Q: A tryptophan sits on one helix of the site on our target, a DUF47 family protein from Betaproteobacteria. The binder is a nanobody.

The target sequence: MGWFDGRLRDDSRFITMLIAQAAKSVEGIRYLVATLEAVDEDTIKALRTLAEEASELRRVLIDELHKTFITPLDREDIFNLSHCFEDMVTYALTTMEEMNILRVDADDYVRQMVRLVWEEAEQLELAILRLAKNPRVAGDHAHEVRKLERRVERLYRASIKDLFASATDPQRLPGLFYRREVYRHISNMSDRADSAANVFGMVVMKLT

The starting nanobody: EVQLVESGGGLVQAGGSLRLSCVASGIISSKNPIAWYRQPPGNERDWVATILDGEPYYADSVKGRFTVSRDNAKNTLYLQMNSLEPEDTATYYCWDQWSRIWGQGTLVTVSS

Predicted complex (target, then binder):
């Protein structure tokens, strides 16, 4: 019921705000990908600024949600999508901060998983852009996010297996656990994207 | 196999400009970050700029002075360096994140 419901239009205030949050999520994760080999105080500061911007976009959306009686989507769905988009940027920041603190350089697992999460964020941005006029196409994008998340999960499991298969020196064990923490944060970032995809699936069902 | 060859380095006076080139000998995807690094004499290699999917990213020390760009037809990345300072003196390297390949480097010397 997209085009004839006055509450779900391209220029809906809440749809516009969710698009802005999704775009910020893509920007944050793209920054992580672009600077993955240049983690230092300056790149962390830049990513923290992006995370602060993501938090501000969500704050504005939440304030507007409290002032609005009629919304284009269920209030819970708006809230949950907004939360997922912010969390993706927060996990991108946490990943970079942990790499720096724990002195964990990117390896092939980190590079592959972060690139896949970037693809998840791009698919979520496409989903929100197409939700109002093309809810079935938005649903296809959400389905693609779930496929990408399964690939991240397989890489994560492989990374854990490989990491501990090489553990032969007790002196090196702390470093292995530090690297595992980085893998875990990237996996969590992917889980938040998958959560957003699940909300999109429910929203699409309600709209069709 | 990707090979990267930097060129365009040289001696320049403070305030001057140089344009560095990085020619790739293999296919480079726009979804693959390609970066410029520099190593000042006696110091560690520092990140300068990255281009990813057409979007440029810069270290704070070079923002507003340096511009990274890509010519896909020539399989070449560029670093336009303006308002050069003596602190910019370094060997500049091109780096391909996907293949983990470094170029040989090109020396830039900025004199007072």
């Amino acid at each position: 019921m997209g085009w004839f419901d006055g509450r779900l239009r391209d220029d809906s205030r809440f749809i516009t705000m969710l698009i802005a949050q999704a775009a910020k999520s893509v920007e944050g994760i793209r920054y992580l990908v672009a600077t993955l080999e240049a983690v230092d105080e300056d790149t962390i500061k830049a990513l923290r600024t992006l995370a602060e911007e993501a938090s501000e976009l969500r704050r504005v959306l939440i304030d507007e949600l409290h002032k609005t009686f009629i919304t284009p989507l269920d209030r819970e769905d708006i809230f949950n999508l907004s939360h997922c988009f912010e969390d993706m940027v927060t996990y991108a920041l946490t990943t970079m901060e942990e790499m720096n603190i724990l002195r964990v350089d990117a390896d092939d697992y980190v590079r592959q998983m972060v690139r896949l999460v970037w693809e998840e964020a791009e698919q979520l941005e496409l989903a929100i852009l197409r939700l109002a006029k093309n809810p079935r196409v938005a649903g296809d994008h959400a389905h693609e996010v779930r496929k990408l998340e399964r690939r991240v999960e397989r890489l994560y499991r492989a990374s854990i297996k490989d990491l501990f298969a090489s553990a032969t020196d007790p002196q090196r064990l702390p470093g292995l656990f530090y690297r595992r923490e980085v893998y875990r944060h990237i996996s969590n970032m992917s889980d938040r994207a998958d959560s957003a995809a699940n909300v999109f699936g429910m929203v699409v069902m309600k709209l069709t | 196999e990707v090979q990267l060859v930097e060129s365009g380095g040289g001696l320049v006076q403070a305030g001057g400009s140089l344009r560095l080139s990085c020619v790739a000998s293999g296919i480079i995807s726009s979804k693959n970050p390609i970066a410029w690094y520099r190593q000042p004499p006696g110091n560690e290699r520092d990140w300068v700029a990255t281009i990813l999917d057409g979007e440029p990213y810069y270290a704070d020390s070079v923002k507003g002075r340096f511009t990274v760009s890509r010519d896909n037809a020539k399989n070449t990345l560029y670093l336009q360096m303006n308002s050069l300072e003596p602190e910019d003196t370094a060997t500049y390297y091109c780096w391909d994140q996907w293949s983990r390949i470094w170029g040989q480097g090109t020396l830039v010397t900025v004199s007072s």

How do they meet?

A: The nanobody's CDR loops and part of its framework lie against target helices and an adjoining loop. All structures and outcomes here are predictions, with no binding measurements behind them. Numbering is sequential along each chain, not an antibody scheme. Each mutant is compared with the parent sequence, the best binder so far.

Q: Does the mutant with Pro33 to Asp, Leu52 to Arg and Arg100 to Asn gain or lose affinity?

A: It loses much predicted affinity and has no reliable pose. The binder's Leu52, in CDR2, rests against target Arg30, Val33, Ala34 and Trp118, and its Pro33 also meets that valine. New charges probably suit this largely nonpolar patch poorly.

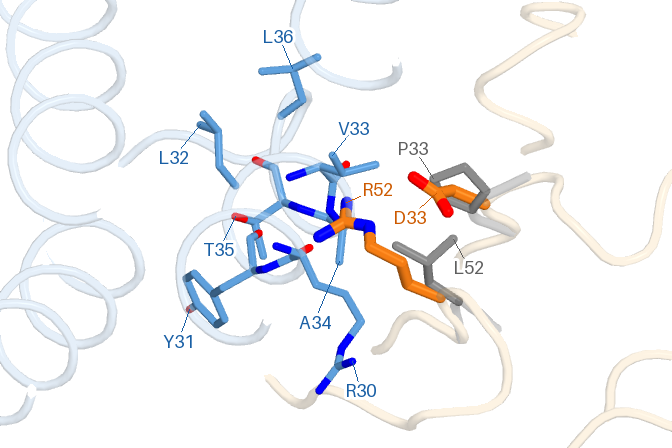
Leu52 to Arg and Pro33 to Asp overlaid on the parent pose near target Arg30, Val33 and Ala34, with old side chains gray, new ones orange and target residues blue. The close-ups each come from a single predicted structure, whose polar contacts are dashed; only those that persist from model to model count as bonds in the text.

Q: Do Leu52 to Asp, Glu55 to Asp and Arg100 to Ser tighten or loosen the complex?

A: They loosen the modelled complex greatly, leaving its geometry uncertain. Aspartate could in principle pair with target Arg30, but burying its charge in leucine's place is probably costly. Shortening binder Glu55 may also reduce packing against that arginine.

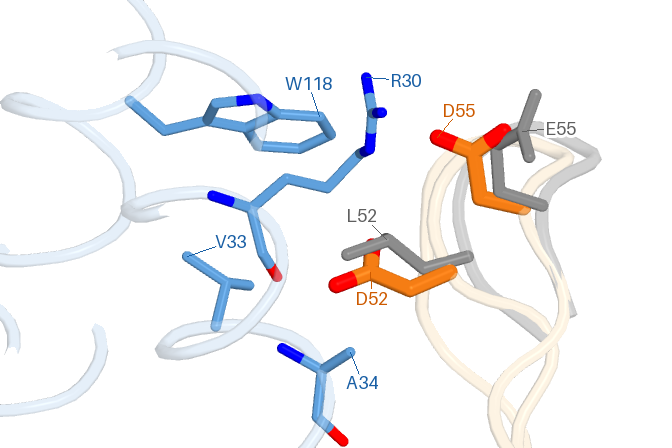
Leu52 to Asp and Glu55 to Asp overlaid on the parent pose near target Arg30 and Trp118.

Q: Do Thr50 to Leu and Tyr57 to Trp strengthen binding?

A: No, predicted binding gets far weaker, with no trustworthy pose. Binder Thr50 hydrogen-bonds to the backbone of target Ala34, and binder Tyr57 to target Arg30. Both replacements remove a hydroxyl and add bulk, so either could spoil the fit.

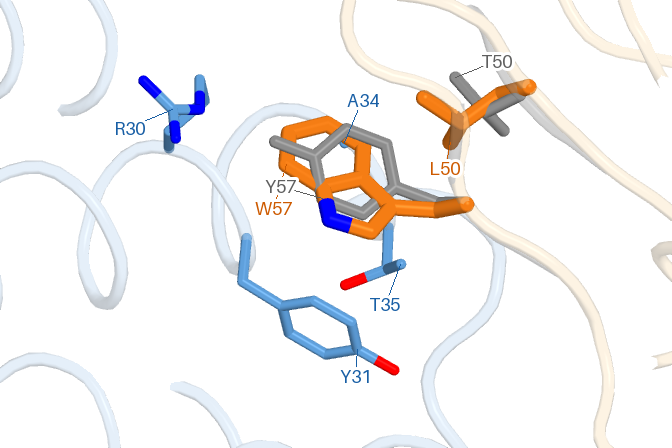
Thr50 to Leu and Tyr57 to Trp overlaid on the parent pose near target Arg30, Tyr31 and Ala34.

Q: If the binder carries Leu52 to Phe and Glu55 to Val, does binding get stronger?

A: Yes, it is predicted to get stronger, and this becomes the parent sequence. Phenylalanine keeps leucine's partners, and valine still lies against target Arg30, although binder Gln97 loses touch with target Glu37. Nonpolar packing along the arginine's carbon chain may improve, but neither mutation can be credited alone.

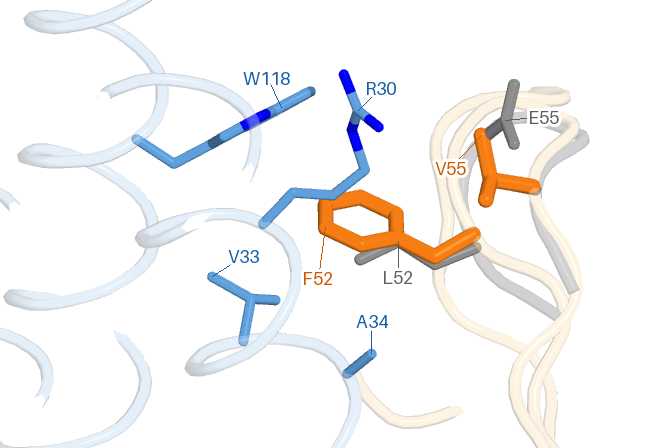
Leu52 to Phe and Glu55 to Val beside target Arg30, Val33, Ala34 and Trp118.

Q: Is affinity gained or lost with Pro33 to Gln, Thr50 to Leu and Phe52 to Val?

A: Computed affinity drops sharply, and no clear pose emerges. Leucine cannot make threonine's side-chain hydrogen bond to target Ala34, and valine is probably too short to span the patch between target Arg30 and Trp118.

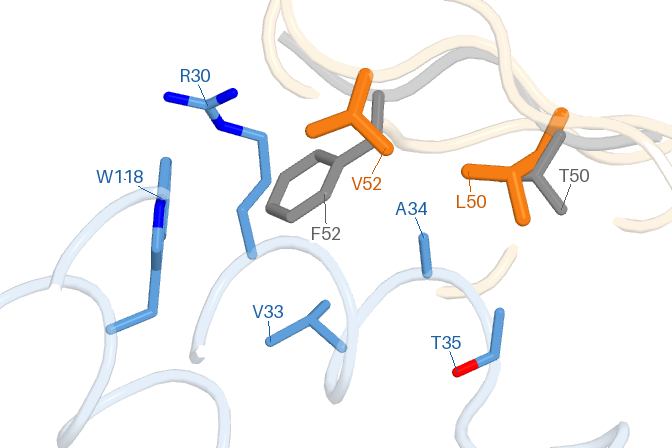
Phe52 to Val and Thr50 to Leu overlaid on the parent pose near target Arg30, Ala34 and Trp118.

Q: Is the complex tighter or looser with Ser30 to Glu, Val55 to Ile and Arg100 to Gly?

A: It is tighter in the model, and all three carry forward. Binder Arg100, in CDR3, forms a salt bridge with target Asp108 but sits close to target Arg111. Glycine gives up the bridge and may relieve the repulsion, while binder Trp95 now reaches that arginine. Binder Pro33 and Tyr37 also gain packing on target Val33 and Glu37, respectively. Isoleucine stays against target Arg30, and the new glutamate has no lasting contact.

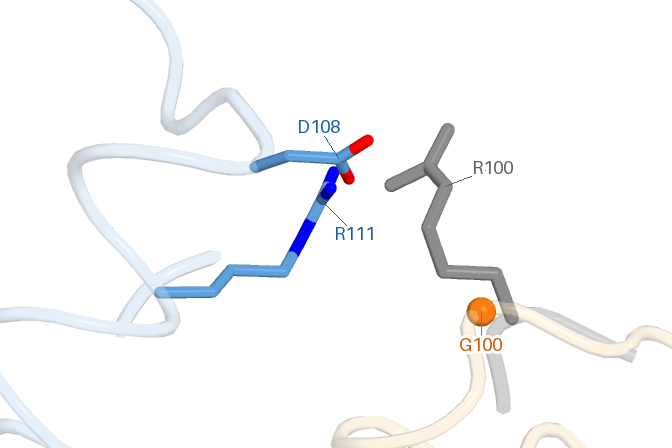
Arg100 to Gly beside target Asp108 and Arg111.

Q: Is binding strengthened by Asp53 to Ser and Trp98 to Phe?

A: No, predicted binding gets weaker. Serine still touches target Trp118 and removes a negative charge near target Glu122, but loses aspartate's salt bridge with target Arg30. Where tryptophan covers target Arg115 and Trp118, phenylalanine only grazes the arginine. Either loss could matter.

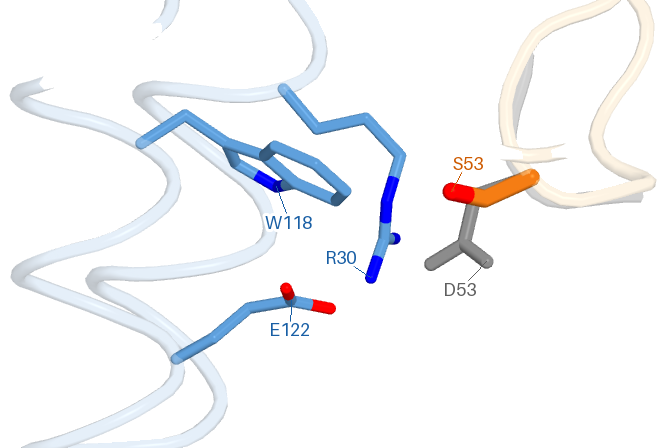
Asp53 to Ser beside target Arg30, Trp118 and Glu122.

Q: With Phe52 to Lys and Tyr57 to Phe, does the binder hold more strongly?

A: No, it is expected to hold far more weakly, and its placement is uncertain. Lysine would bring positive charge beside target Arg30 in place of a nonpolar ring, a plausible cause, though the missing tyrosine hydroxyl may contribute.

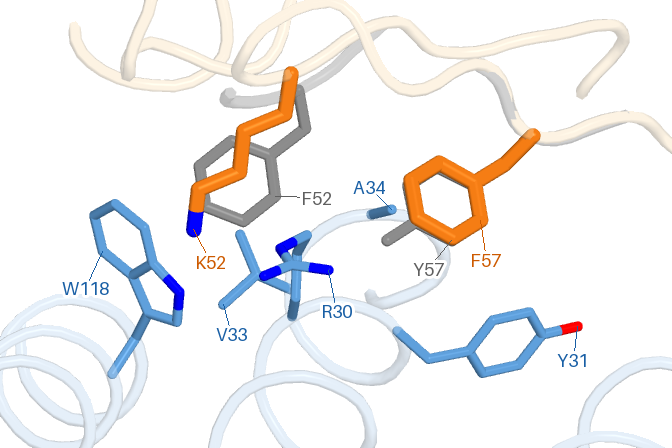
Phe52 to Lys and Tyr57 to Phe overlaid on the parent pose near target Arg30, Tyr31 and Trp118.

Q: Does the mutant with Phe52 to Met, Ile55 to Val and Tyr57 to Ile gain or lose affinity?

A: It loses a great deal of predicted affinity. Methionine and valine keep their predecessors' partners, but binder Ile57 retains only target Tyr31, losing Arg30 and Ala34. Binder Trp98 also leaves target Trp118. A short, branched side chain seems a poor substitute for tyrosine's broad ring.

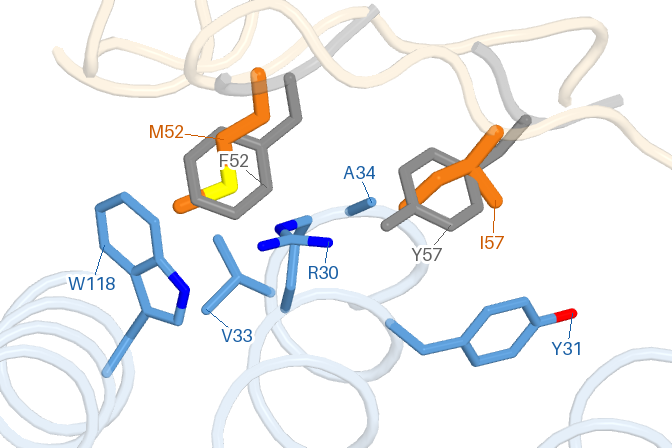
Phe52 to Met and Tyr57 to Ile beside target Arg30, Tyr31, Ala34 and Trp118.

Q: Do Pro33 to Ala, Thr50 to Leu and Tyr57 to Leu tighten or loosen the complex?

A: They loosen it greatly in the model, with no dependable pose. The hydroxyl that bonds to target Ala34 disappears, as does the ring against target Arg30 and Tyr31, which probably undermines CDR2's grip on this helix.

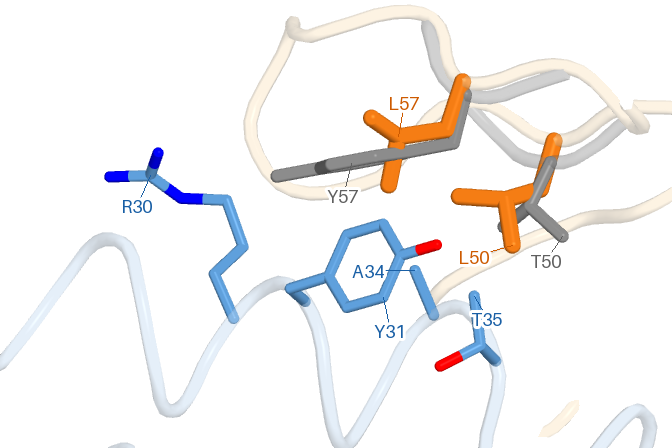
Tyr57 to Leu and Thr50 to Leu overlaid on the parent pose near target Arg30, Tyr31 and Ala34.

Q: Do Thr50 to Asn, Phe52 to Arg and Asp53 to Asn strengthen binding?

A: No, computed binding gets far weaker, and the pose is unresolved. Target Arg30 would lose its salt bridge with binder Asp53 and acquire a positive neighbour. Asparagine, though polar, may also miss threonine's hydrogen-bond geometry.

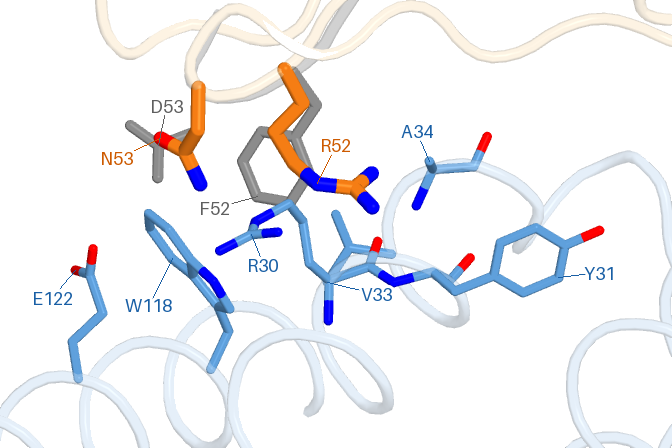
Phe52 to Arg and Asp53 to Asn overlaid on the parent pose near target Arg30, Trp118 and Glu122.

Q: If the binder carries Asp53 to Tyr, Ile55 to Ala and Tyr57 to Lys, does binding get stronger?

A: No, it is predicted to weaken severely, without a convincing pose. All three parent residues meet target Arg30. The mutations remove an opposite charge, trim the packing surface and add a like charge, all plausibly unfavorable there.

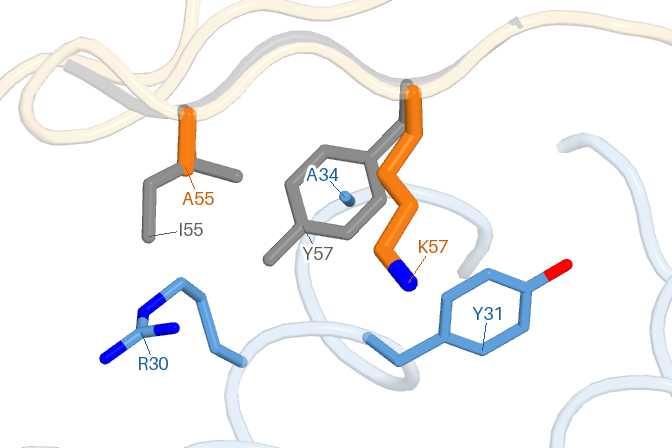
Tyr57 to Lys and Ile55 to Ala overlaid on the parent pose near target Arg30, Tyr31 and Ala34.

Q: Is affinity gained or lost with Phe52 to Leu, Trp98 to Phe and Gly100 to Ala?

A: Predicted affinity rises, making this the parent sequence. Leucine adds contact with target Ala34, phenylalanine keeps target Arg115 but not Trp118, and alanine just brushes target Arg111. Binder Tyr57 regains its hydrogen bond to target Arg30, while binder Gln97 bonds to target Glu37 and leans on Arg111. These gains may outweigh packing lost by binder Pro33 and Tyr37. Trp98 to Phe thus appears in both a gain and a loss, so its own effect is unclear.

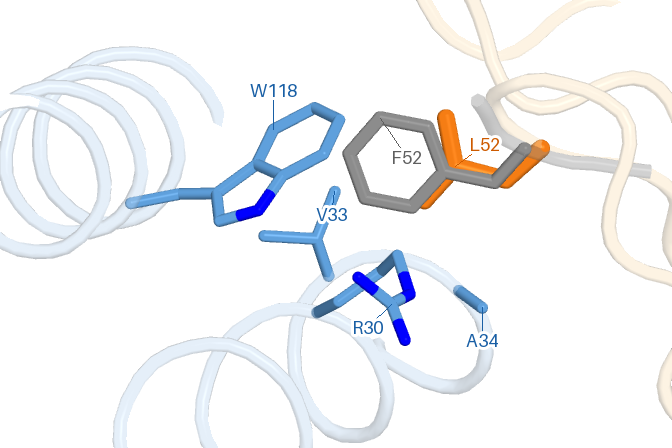
Phe52 to Leu beside target Arg30, Val33, Ala34 and Trp118.

Q: Is the complex tighter or looser with Lys31 to Tyr, Leu52 to Trp and Gln97 to Trp?

A: The modelled complex is far looser, with no reliable arrangement. Binder Lys31, in CDR1, forms a salt bridge with target Glu122, and binder Gln97 hydrogen-bonds to target Glu37, Arg115 and the Val33 backbone. Large aromatics probably disrupt these polar links and crowd the interface.

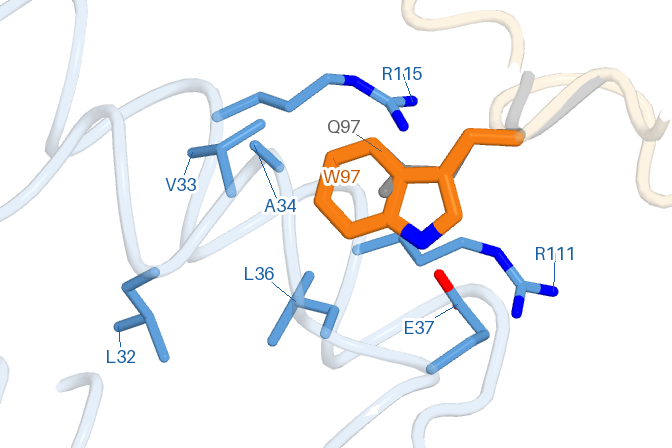
Gln97 to Trp overlaid on the parent pose near target Val33, Glu37, Arg111 and Arg115.

Q: Is binding strengthened by Thr50 to Arg, Leu52 to Val and Tyr57 to Phe?

A: No, predicted binding gets much weaker, and the pose is doubtful. The hydroxyls that bond to target Ala34 and Arg30 both vanish, and arginine is probably too long for threonine's place.

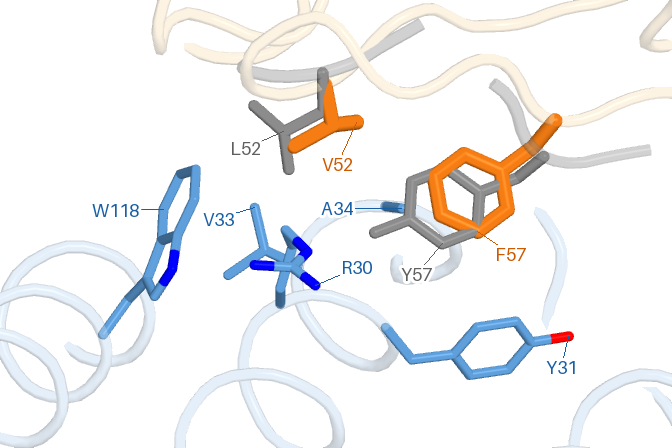
Leu52 to Val and Tyr57 to Phe beside target Arg30, Tyr31, Ala34 and Trp118.

Q: With Asp53 to Glu, Tyr57 to Lys and Phe98 to Leu, does the binder hold more strongly?

A: No, it is expected to hold far more weakly, with no settled pose. Lysine replaces a hydrogen-bond partner of target Arg30 with a like charge, a likely penalty, and leucine removes the ring against target Arg115.

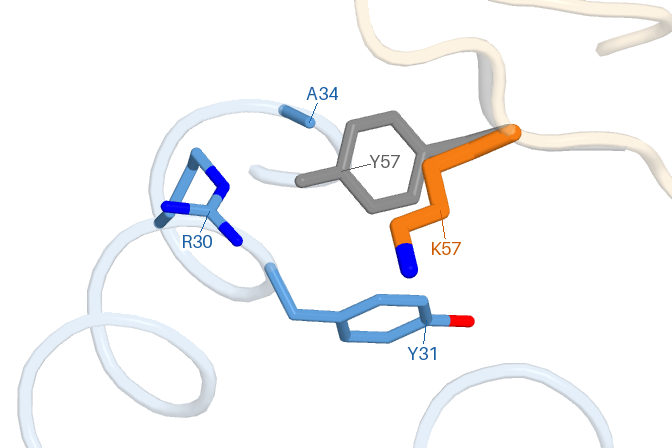
Tyr57 to Lys overlaid on the parent pose near target Arg30, Tyr31 and Ala34.

Q: Does the mutant with Lys31 to Gln, Leu52 to Ile and Trp95 to Leu gain or lose affinity?

A: It loses much computed affinity. Glutamine drops the salt bridge to target Glu122, isoleucine misses target Ala34, and binder Leu95 hardly reaches target Glu37. Binder Gln97 also loses its hydrogen bond to that glutamate. New packing elsewhere apparently cannot compensate.

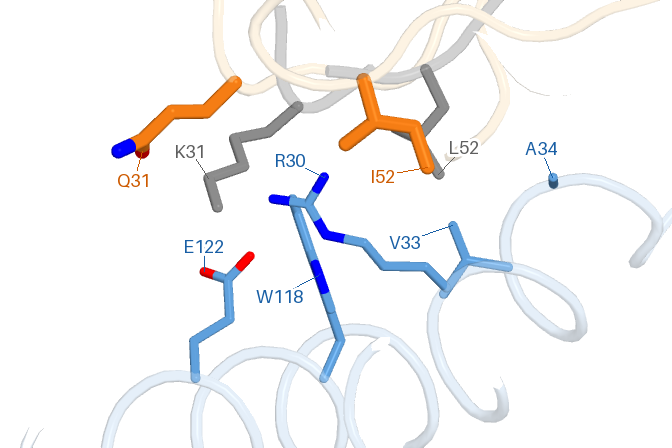
Leu52 to Ile and Lys31 to Gln beside target Ala34, Trp118 and Glu122.

Q: Do Pro33 to Leu, Ile55 to Val and Phe98 to Trp tighten or loosen the complex?

A: They loosen the modelled complex greatly. Leucine gains packing on target Val33 and Ala34, yet binder Thr50 loses its hydrogen bond there, perhaps displaced by the added bulk. Valine keeps target Arg30. Tryptophan only skims target Arg115, which now bonds to the backbone of binder Lys31. These mixed changes do not fully explain so large a loss.

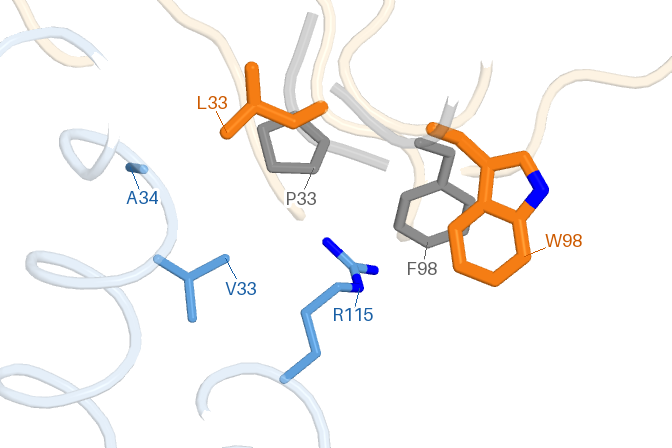
Pro33 to Leu and Phe98 to Trp beside target Val33, Ala34 and Arg115.

Q: Which design is best overall?

A: The one that differs from the start by Ser30 to Glu, Glu55 to Ile, Trp98 to Phe and Arg100 to Ala. It is predicted to bind far better than the start, with a confidently modelled interface.

Its sequence: EVQLVESGGGLVQAGGSLRLSCVASGIISEKNPIAWYRQPPGNERDWVATILDGIPYYADSVKGRFTVSRDNAKNTLYLQMNSLEPEDTATYYCWDQFSAIWGQGTLVTVSS

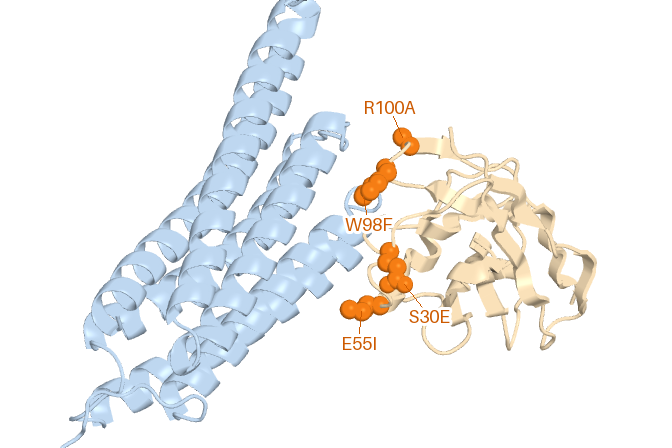
The whole final complex, with the target pale blue, the binder pale orange and side chains that differ from the start as orange spheres.

Q: What does this target want from a binder?

A: The predictions favor a CDR2 fitted closely around target Arg30, Tyr31, Val33 and Ala34. On the binder, that means Thr50 for its small size and hydroxyl, leucine or phenylalanine at 52, isoleucine or valine at 55, and Tyr57 for its ring and hydroxyl.

Elsewhere, they favor binder Lys31 against target Trp118 and Glu122, a polar Gln97 linking target Glu37 and Arg115, and aromatic side chains at binder positions 95 and 98 against that same pair. Binder position 100 is small in the later improved designs, keeping positive charge away from target Arg111. Framework Trp47 covers target Thr35, Ala38 and Thr43, but no mutant tests it.

The predictions disfavor mutants that put charge at binder position 52, replace Thr50 or Tyr57, or remove the polar links of Lys31 and Gln97. Because every mutant combines mutations, each single-position preference remains an inference.